# A helical minibinder against a DUF6318 domain-containing protein

A tyrosine in a loop, followed by an aspartate and another tyrosine, marks the site examined here on the DUF6318 domain-containing protein of Actinomyces slackii. The binder is a helical miniprotein of 66 residues. All structures are predicted, and every effect comes from comparing modelled interfaces rather than from measurement.

Target sequence: MEEWGLKQEALATAAPVMPELATYNTPEGRGAAAEYFASLLPYASATGDLTEWKAMSEERCEFCKSVIDDFTNLHDSGGWMDPWDLTITETTIYEQNEGYDYASVELKLAQSEAVRHDGTGGQTTHDASSETTLKLALRWNGKRWVVGEGEHS

Starting binder: NEDEEIVEEFIELTKSLDRDEKIILLEQLYEYLKERFAAYEAKSEEERNRNFDDRVKVLNEIHAAE

Predicted complex (target, then binder):
């Protein structure tokens, strides 16, 4: 069964590994944490494993919740996405202002073509994109970077 | 623009409030900015970028008050 085989390949997608740099409360650590967070998108879409995405997502982050809801609904319906690539072509780390814990990171992204399976035999192809932007607001919560706001455009 | 002025004036007004009142008003401002963002579909990149920056500023104020 061709479709079952594609699903098993997607489910076997290797999880991104959080780099050590992302574990430090520094501007460079914030940038690495933002990059790691973005790298979870191909993984979570293919596998439905939102564990790390949820762990980094604050309750108030509506962008974070929209991704959780989308991939949860997809996988609960028996759907998945075929493995696809996300390439970060530029990372901009904005200054953390005095008295404020959230500080922004902007990522320029290139995305490979991606195929979404709805679980009923229906498919949608998302065209490759060479320039999208992901903006994230992150803070150090005492143990790790967490995301309080996001915007993908 | 108007949103930037509204955000700065609103934040200033909250400085005299107790913690709970300050958070309530700041959360209302945050919701206002999100509604404006939803309406930005036809707006410039600059306006969308400023809305994001304003939302982060209000988020920071909420967090500092909590």
């Amino acid at each position: 069964m061709e479709e079952w085989g594609l699903k098993q390949e997607a489910l076997a997608t290797a999880a991104p590994v959080m780099p050590e740099l992302a574990t430090y409360n520094t501007p460079e650590g914030r940038g690495a944490a933002a990059e790691y967070f973005a790298s979870l998108l191909p993984y979570a879409s293919a596998t439905g494993d939102l564990t790390e995405w949820k762990a980094m997502s604050e309750e108030r982050c509506e962008f974070c919740k929209s991704v959780i809801d989308d991939f949860t609904n997809l996988h609960d319906s028996g759907g998945w996405m075929d493995p696809w690539d996300l390439t970060i072509t530029e990372t901009t780390i904005y200054e953390q202002n005095e008295g404020y814990d959230y500080a922004s990171v902007e990522l320029k992204l290139a995305q490979s073509e991606a195929v979404r399976h709805d679980g009923t035999g229906g498919q949608t192809t998302h065209d490759a994109s060479s320039e999208t932007t992901l903006k994230l607001a992150l803070r150090w919560n005492g143990k790790r970077w967490v995301v309080g706001e996001g915007e993908h455009s | 623009n108007e949103d930037e002025e509204i955000v700065e004036e609103f934040i200033e007004l909250t400085k005299s409030l107790d913690r709970d009142e300050k958070i309530i008003l700041l959360e209302q401002l945050y919701e206002y900015l999100k509604e404006r963002f939803a309406a930005y579909e036809a707006k410039s990149e600059e306006e969308r970028n400023r809305n994001f920056d304003d939302r982060v500023k209000v988020l920071n104020e909420i967090h500092a008050a909590e």

That tyrosine, target Y100, meets the binder's third helix, which also crosses the neighbouring strands. The second helix faces target R60, E62 and E149. Each trial modifies the baseline, the best design so far, and its replacements are carried forward only if they improve on it.

## Trial 1. N60K/H63S

Binder N60 rests against target Y100 and Y102 and hydrogen-bonds to the backbone of D101 and Y102. Binder H63 hydrogen-bonds to D101 and touches Y102 and R139. Predicted affinity decreases sharply, and no reliable pose emerges. A long lysine and a small serine probably cannot reproduce this hold on the loop.

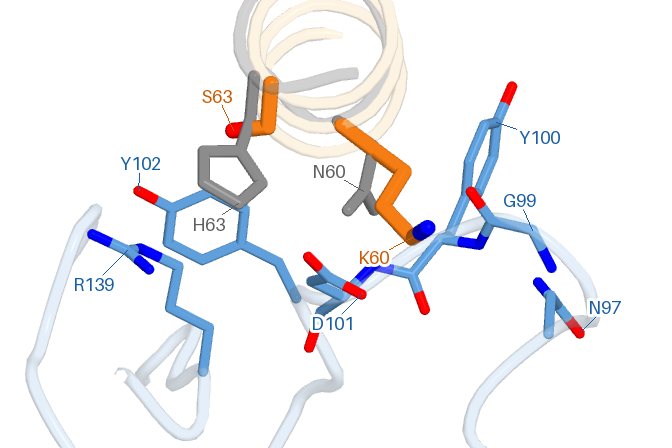
N60K/H63S overlaid on the baseline pose near target Y100, D101, Y102 and R139, with old side chains gray, new ones orange and target residues blue. Each close-up shows one of several predicted models, with close polar atoms joined by dashes; the text goes by what most predictions agree on, which may be fewer bonds.

## Trial 2. Y30D/V56I

Binder Y30 lies against target R60 and hydrogen-bonds to E149, while binder V56 touches A137. The modelled interaction gets weaker. I56 still meets A137, but D30 has no stable partner, so the missing tyrosine is the likelier cause.

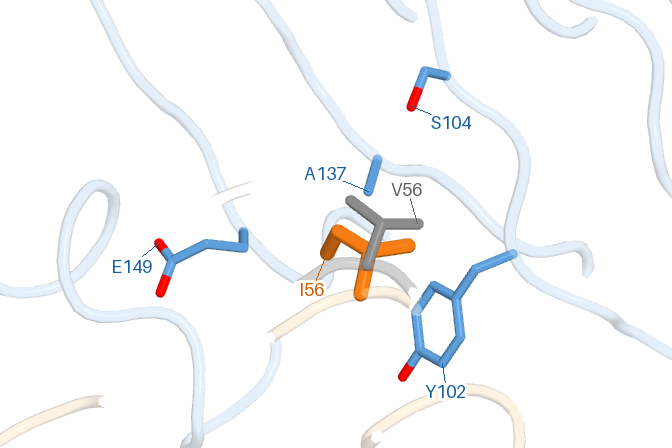
V56I with target Y102, S104, A137 and E149.

## Trial 3. L59W/H63V

Binder L59 sits against target Y102 and G148, and binder H63 contacts D101, Y102 and R139. Predicted binding is reduced. W59 touches R60 and Y102, V63 retains only nonpolar contact with D101, and binder E27 and Y30 lose their hold on R60. The indole may crowd that arginine, and valine cannot supply histidine's hydrogen bond.

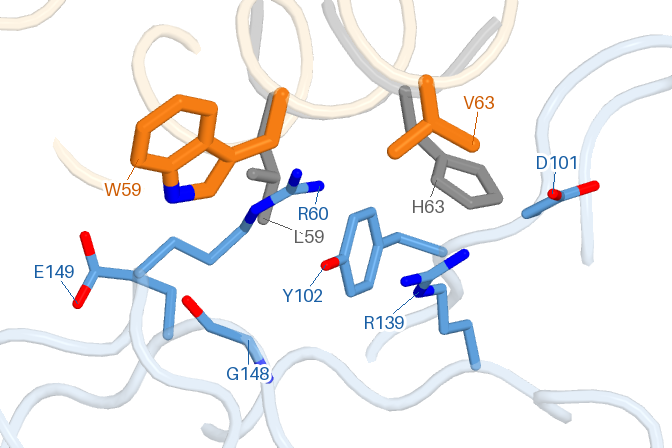
L59W/H63V with target R60, D101, Y102, R139 and G148.

## Trial 4. N49R/E61D

Binder N49 hydrogen-bonds to target K135, and binder E61 both touches and hydrogen-bonds to Y100. The variant is expected to be a weaker binder. Yet R49 lies against Y94 and K135 and forms a salt bridge with E106, while D61 preserves the Y100 interactions. These contacts leave the decline unexplained.

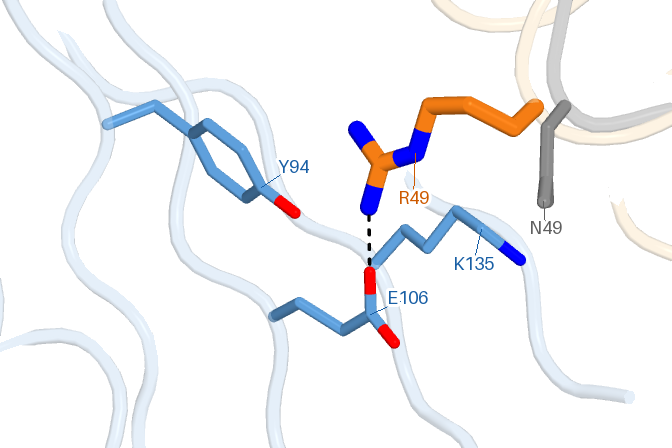
N49R with target Y94, E106 and K135.

## Trial 5. N60H/E61P

Both binder residues engage target Y100, and N60 also bonds to the loop backbone. The modelled interaction gets much weaker, and the binder cannot be placed with confidence. Proline may distort the third helix just where a bulkier histidine has to be accommodated.

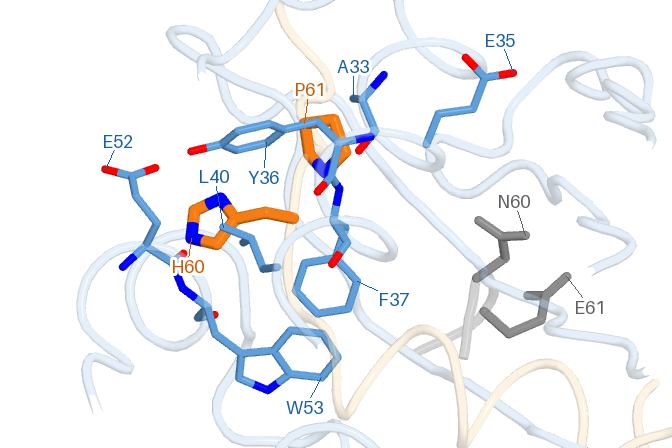
N60H/E61P superposed on the baseline pose, with target Y36, F37, L40 and W53 among the residues drawn.

## Trial 6. Y30L/N49K

Binder Y30 contacts target R60 and E149, and binder N49 bonds to K135. Predicted binding is essentially unchanged, so the baseline stands. L30 keeps the R60 contact without the hydrogen bond to E149. K49 lies against Y94 and K135, and binder E45 gains a salt bridge with K135. Gains and losses may cancel.

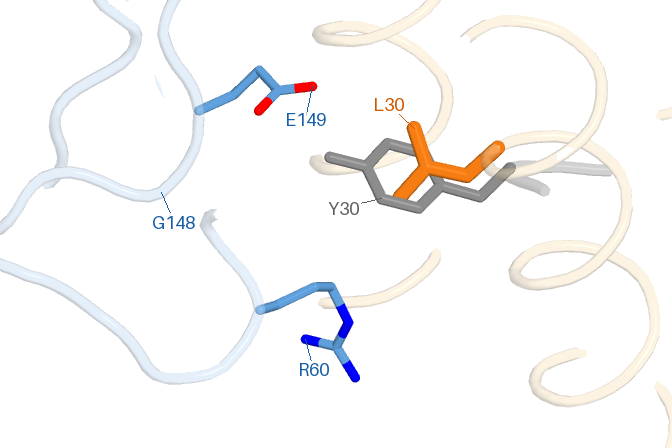
Y30L with target R60, G148 and E149.

## Trial 7. E27Y/K57E

Binder E27 forms a salt bridge with target R60, and binder K57 rests on Y100. Predicted affinity decreases steeply. Neither new residue holds a lasting contact, and binder Y30 loses both R60 and E149. Removing the charge pair plausibly loosens the second helix, though K57E may contribute.

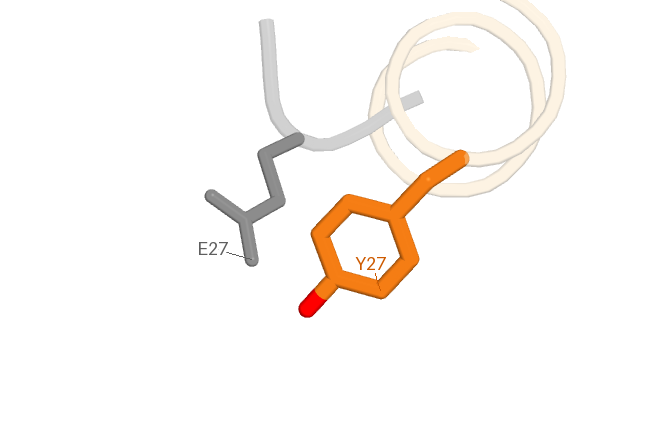
E27Y, with the old binder overlaid on the new pose and no target residue near enough to draw.

## Trial 8. Y30N/I62D

Binder Y30 spans target R60 and E149, whereas binder I62 only grazes R60. A far weaker binder is expected. Neither replacement engages the target, and the binder's E27 salt bridge to R60 disappears. The two large side chains may help position the arginine in a way that short polar ones cannot.

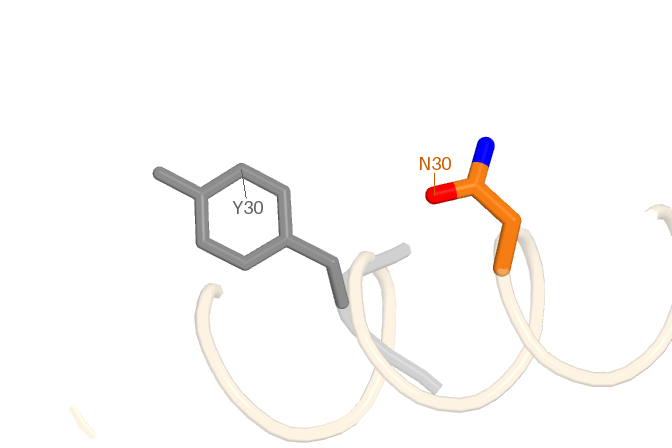
Y30N, with the old binder superposed on the new pose and no target residue within drawing range.

## Trial 9. E27L/N60Q

Binder E27 pairs with target R60, and binder N60 grips the Y100 loop. Predicted binding is greatly reduced. Q60 nevertheless keeps the backbone hydrogen bonds and gains a further bond to D101. L27 only brushes R60, and the binder's Y30 contact with R60 and N49 bond to K135 vanish. The lost salt bridge is a plausible cause, although the longer glutamine could also shift the helix.

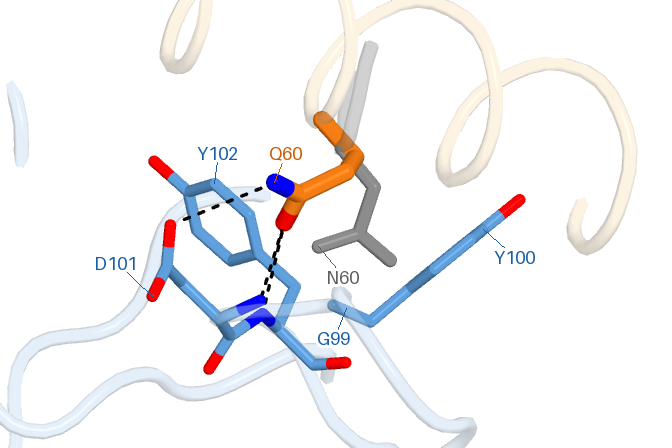
N60Q with target G99, Y100, D101 and Y102.

## Trial 10. L59V/N60D

Binder L59 touches target Y102 and G148, beside the loop-binding N60. The modelled interaction gets far weaker, with no dependable pose. Aspartate lacks the amide's hydrogen-bond donor and brings negative charge near target D101, while valine has less reach than leucine. Either could matter.

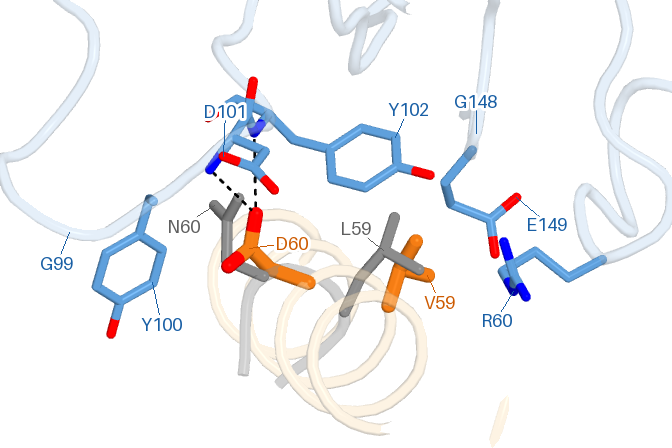
L59V/N60D with target R60, Y100, D101, Y102 and G148.

## Trial 11. E27Y/Y30N

Binder E27 and Y30 both contact target R60, and Y30 also bonds to E149. Predicted affinity decreases greatly. Both new side chains are disengaged, and binder K34 loses its salt bridge with target E62, suggesting that the second helix has lost its anchorage.

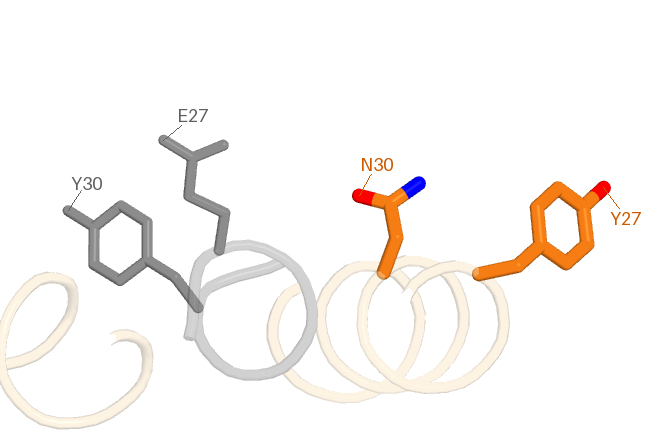
E27Y/Y30N, with the old binder overlaid on the new pose and no target residue close enough to show.

## Trial 12. K34R/D54L

Binder K34 touches target E62 and forms a salt bridge with it, while binder D54 has no consistent partner. The modelled interaction gets stronger, and this variant becomes the baseline. R34 still touches E62 but pairs with E149. Binder L59 gains contact with R60 as Y30 loses it. Arginine's broad charged group may suit this acidic patch. L54 makes no steady contact, but could help by favouring a helix and removing negative charge.

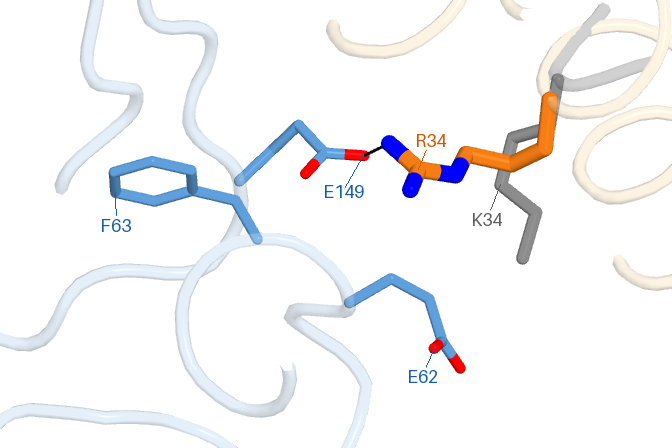
K34R with target E62, F63 and E149.

## Trial 13. Y30W/E61D

In the new baseline, binder Y30 hydrogen-bonds to target E149, and binder E61 touches and bonds to Y100. Predicted binding is reduced. W30 lies against R60 and E149 without the hydrogen bond, and D61 keeps only its bond to Y100. The binder's N49–K135 and L59–R60 contacts also lapse. Both variants carrying E61D fare worse, hinting that glutamate's length matters, though neither isolates it.

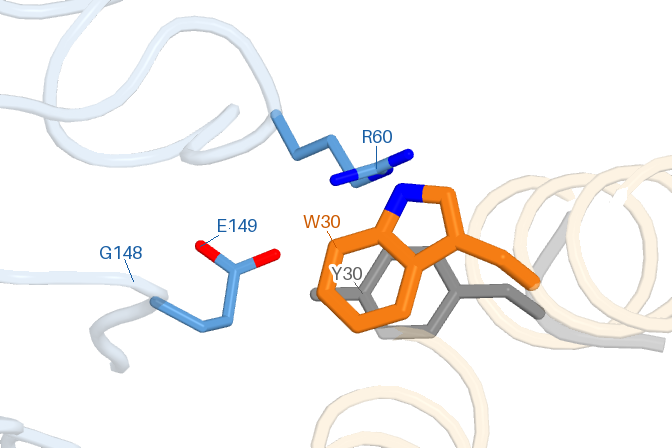
Y30W with target R60, G148 and E149.

## Trial 14. N60L/H63F

Binder N60 and H63 hydrogen-bond to the target loop at D101 and Y102. The variant is expected to be a much weaker binder, and its placement is uncertain. Leucine and phenylalanine roughly preserve the original shapes but cannot form those bonds, which suggests that shape alone is insufficient.

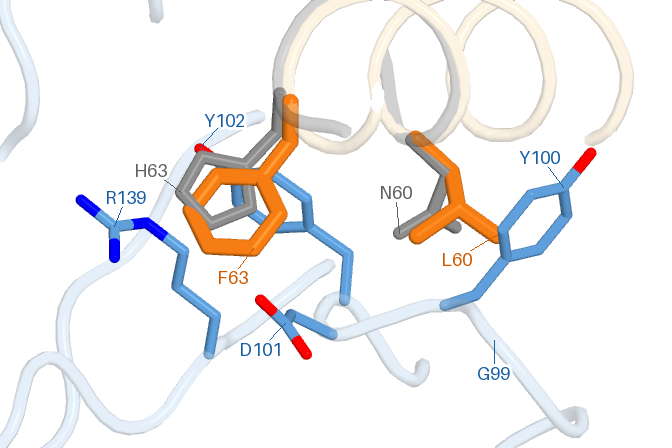
N60L/H63F overlaid on the baseline pose, with target Y100, D101, Y102 and R139.

## Trial 15. E41P/N49K

Binder E41 lies in a loop with no regular target contact, and binder N49 bonds to target K135. Predicted affinity increases greatly, and both replacements join the baseline. K49 rests against Y94 and K135. Binder E45 forms a salt bridge with K135, despite approaching the like-charged E106. Binder Y30 regains R60, while F37 leaves E151.

P41 stays clear of the target but may stiffen the loop before the third helix. The same K49 contacts brought no net gain in trial 6, so either Y30L masked a benefit there, or P41 and the changed baseline matter here.

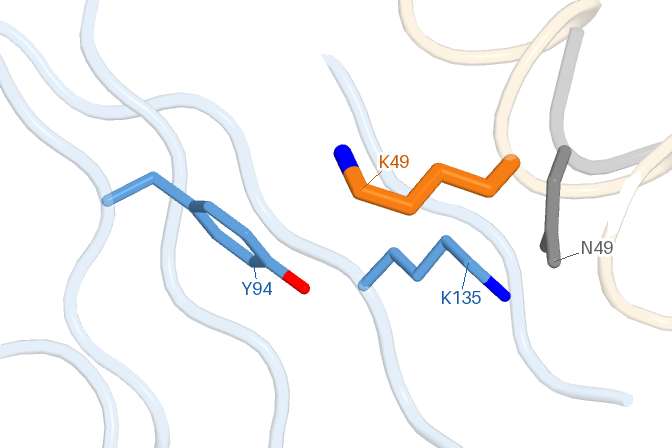
N49K with target Y94 and K135.

## Trial 16. L59V/N60L

Binder L59 now touches target R60, Y102 and G148, and binder N60 still bonds to the loop backbone. Predicted binding is severely reduced, and no credible pose is found. Shortening one side chain while making its neighbour nonpolar probably undermines both packing and hydrogen bonding.

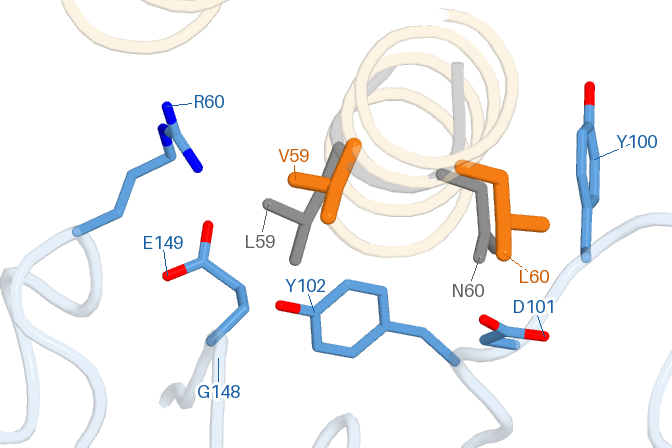
L59V/N60L superposed on the baseline pose, with target R60, Y100, D101, Y102 and G148.

## What the target asks of a binder

The best design comes from trial 15 and carries K34R/E41P/N49K/D54L. It has a confidently modelled interface and is expected to bind far more strongly than the starting design.

Final binder: NEDEEIVEEFIELTKSLDRDEKIILLEQLYEYLRERFAAYPAKSEEERKRNFDLRVKVLNEIHAAE

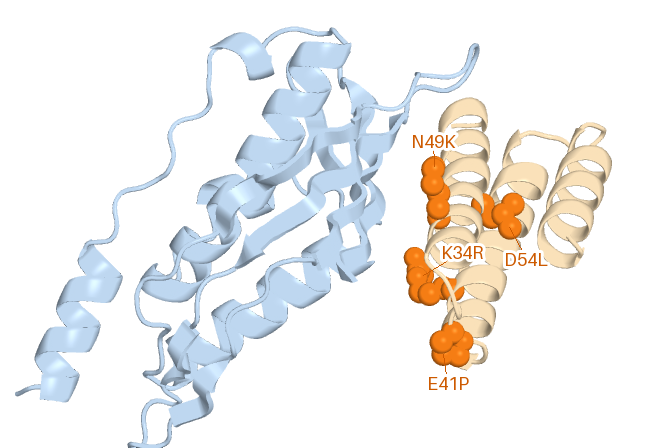
The final complex, with the target pale blue, the binder pale orange and the side chains that differ from the start as orange spheres.

At the target's Y100 loop, the predictions favor binder N60, a short amide that bonds to the backbone, supported by H63 against D101, L59 against Y102, and K57 and E61 against Y100. Every variant lacking N60 fares far worse, although each carries a second replacement.

Around target R60, they favor an acid at binder position 27 and tyrosine at 30, which also bonds to E149, though leucine may be tolerated there. Across the strands, binder F52 and V56 provide nonpolar packing and R55 pairs with E149 and E151, although F52 and R55 remain untested. The favored additions are arginine at 34, facing target E62, and lysine at 49, against Y94 and K135, each accompanied by a replacement outside the interface, L54 and P41 respectively.

The modelled results argue against losing the binder's charge at 27, placing short polar residues at 30, resizing L59, putting proline within the third helix, or giving up the polar side chains at 60 and 63.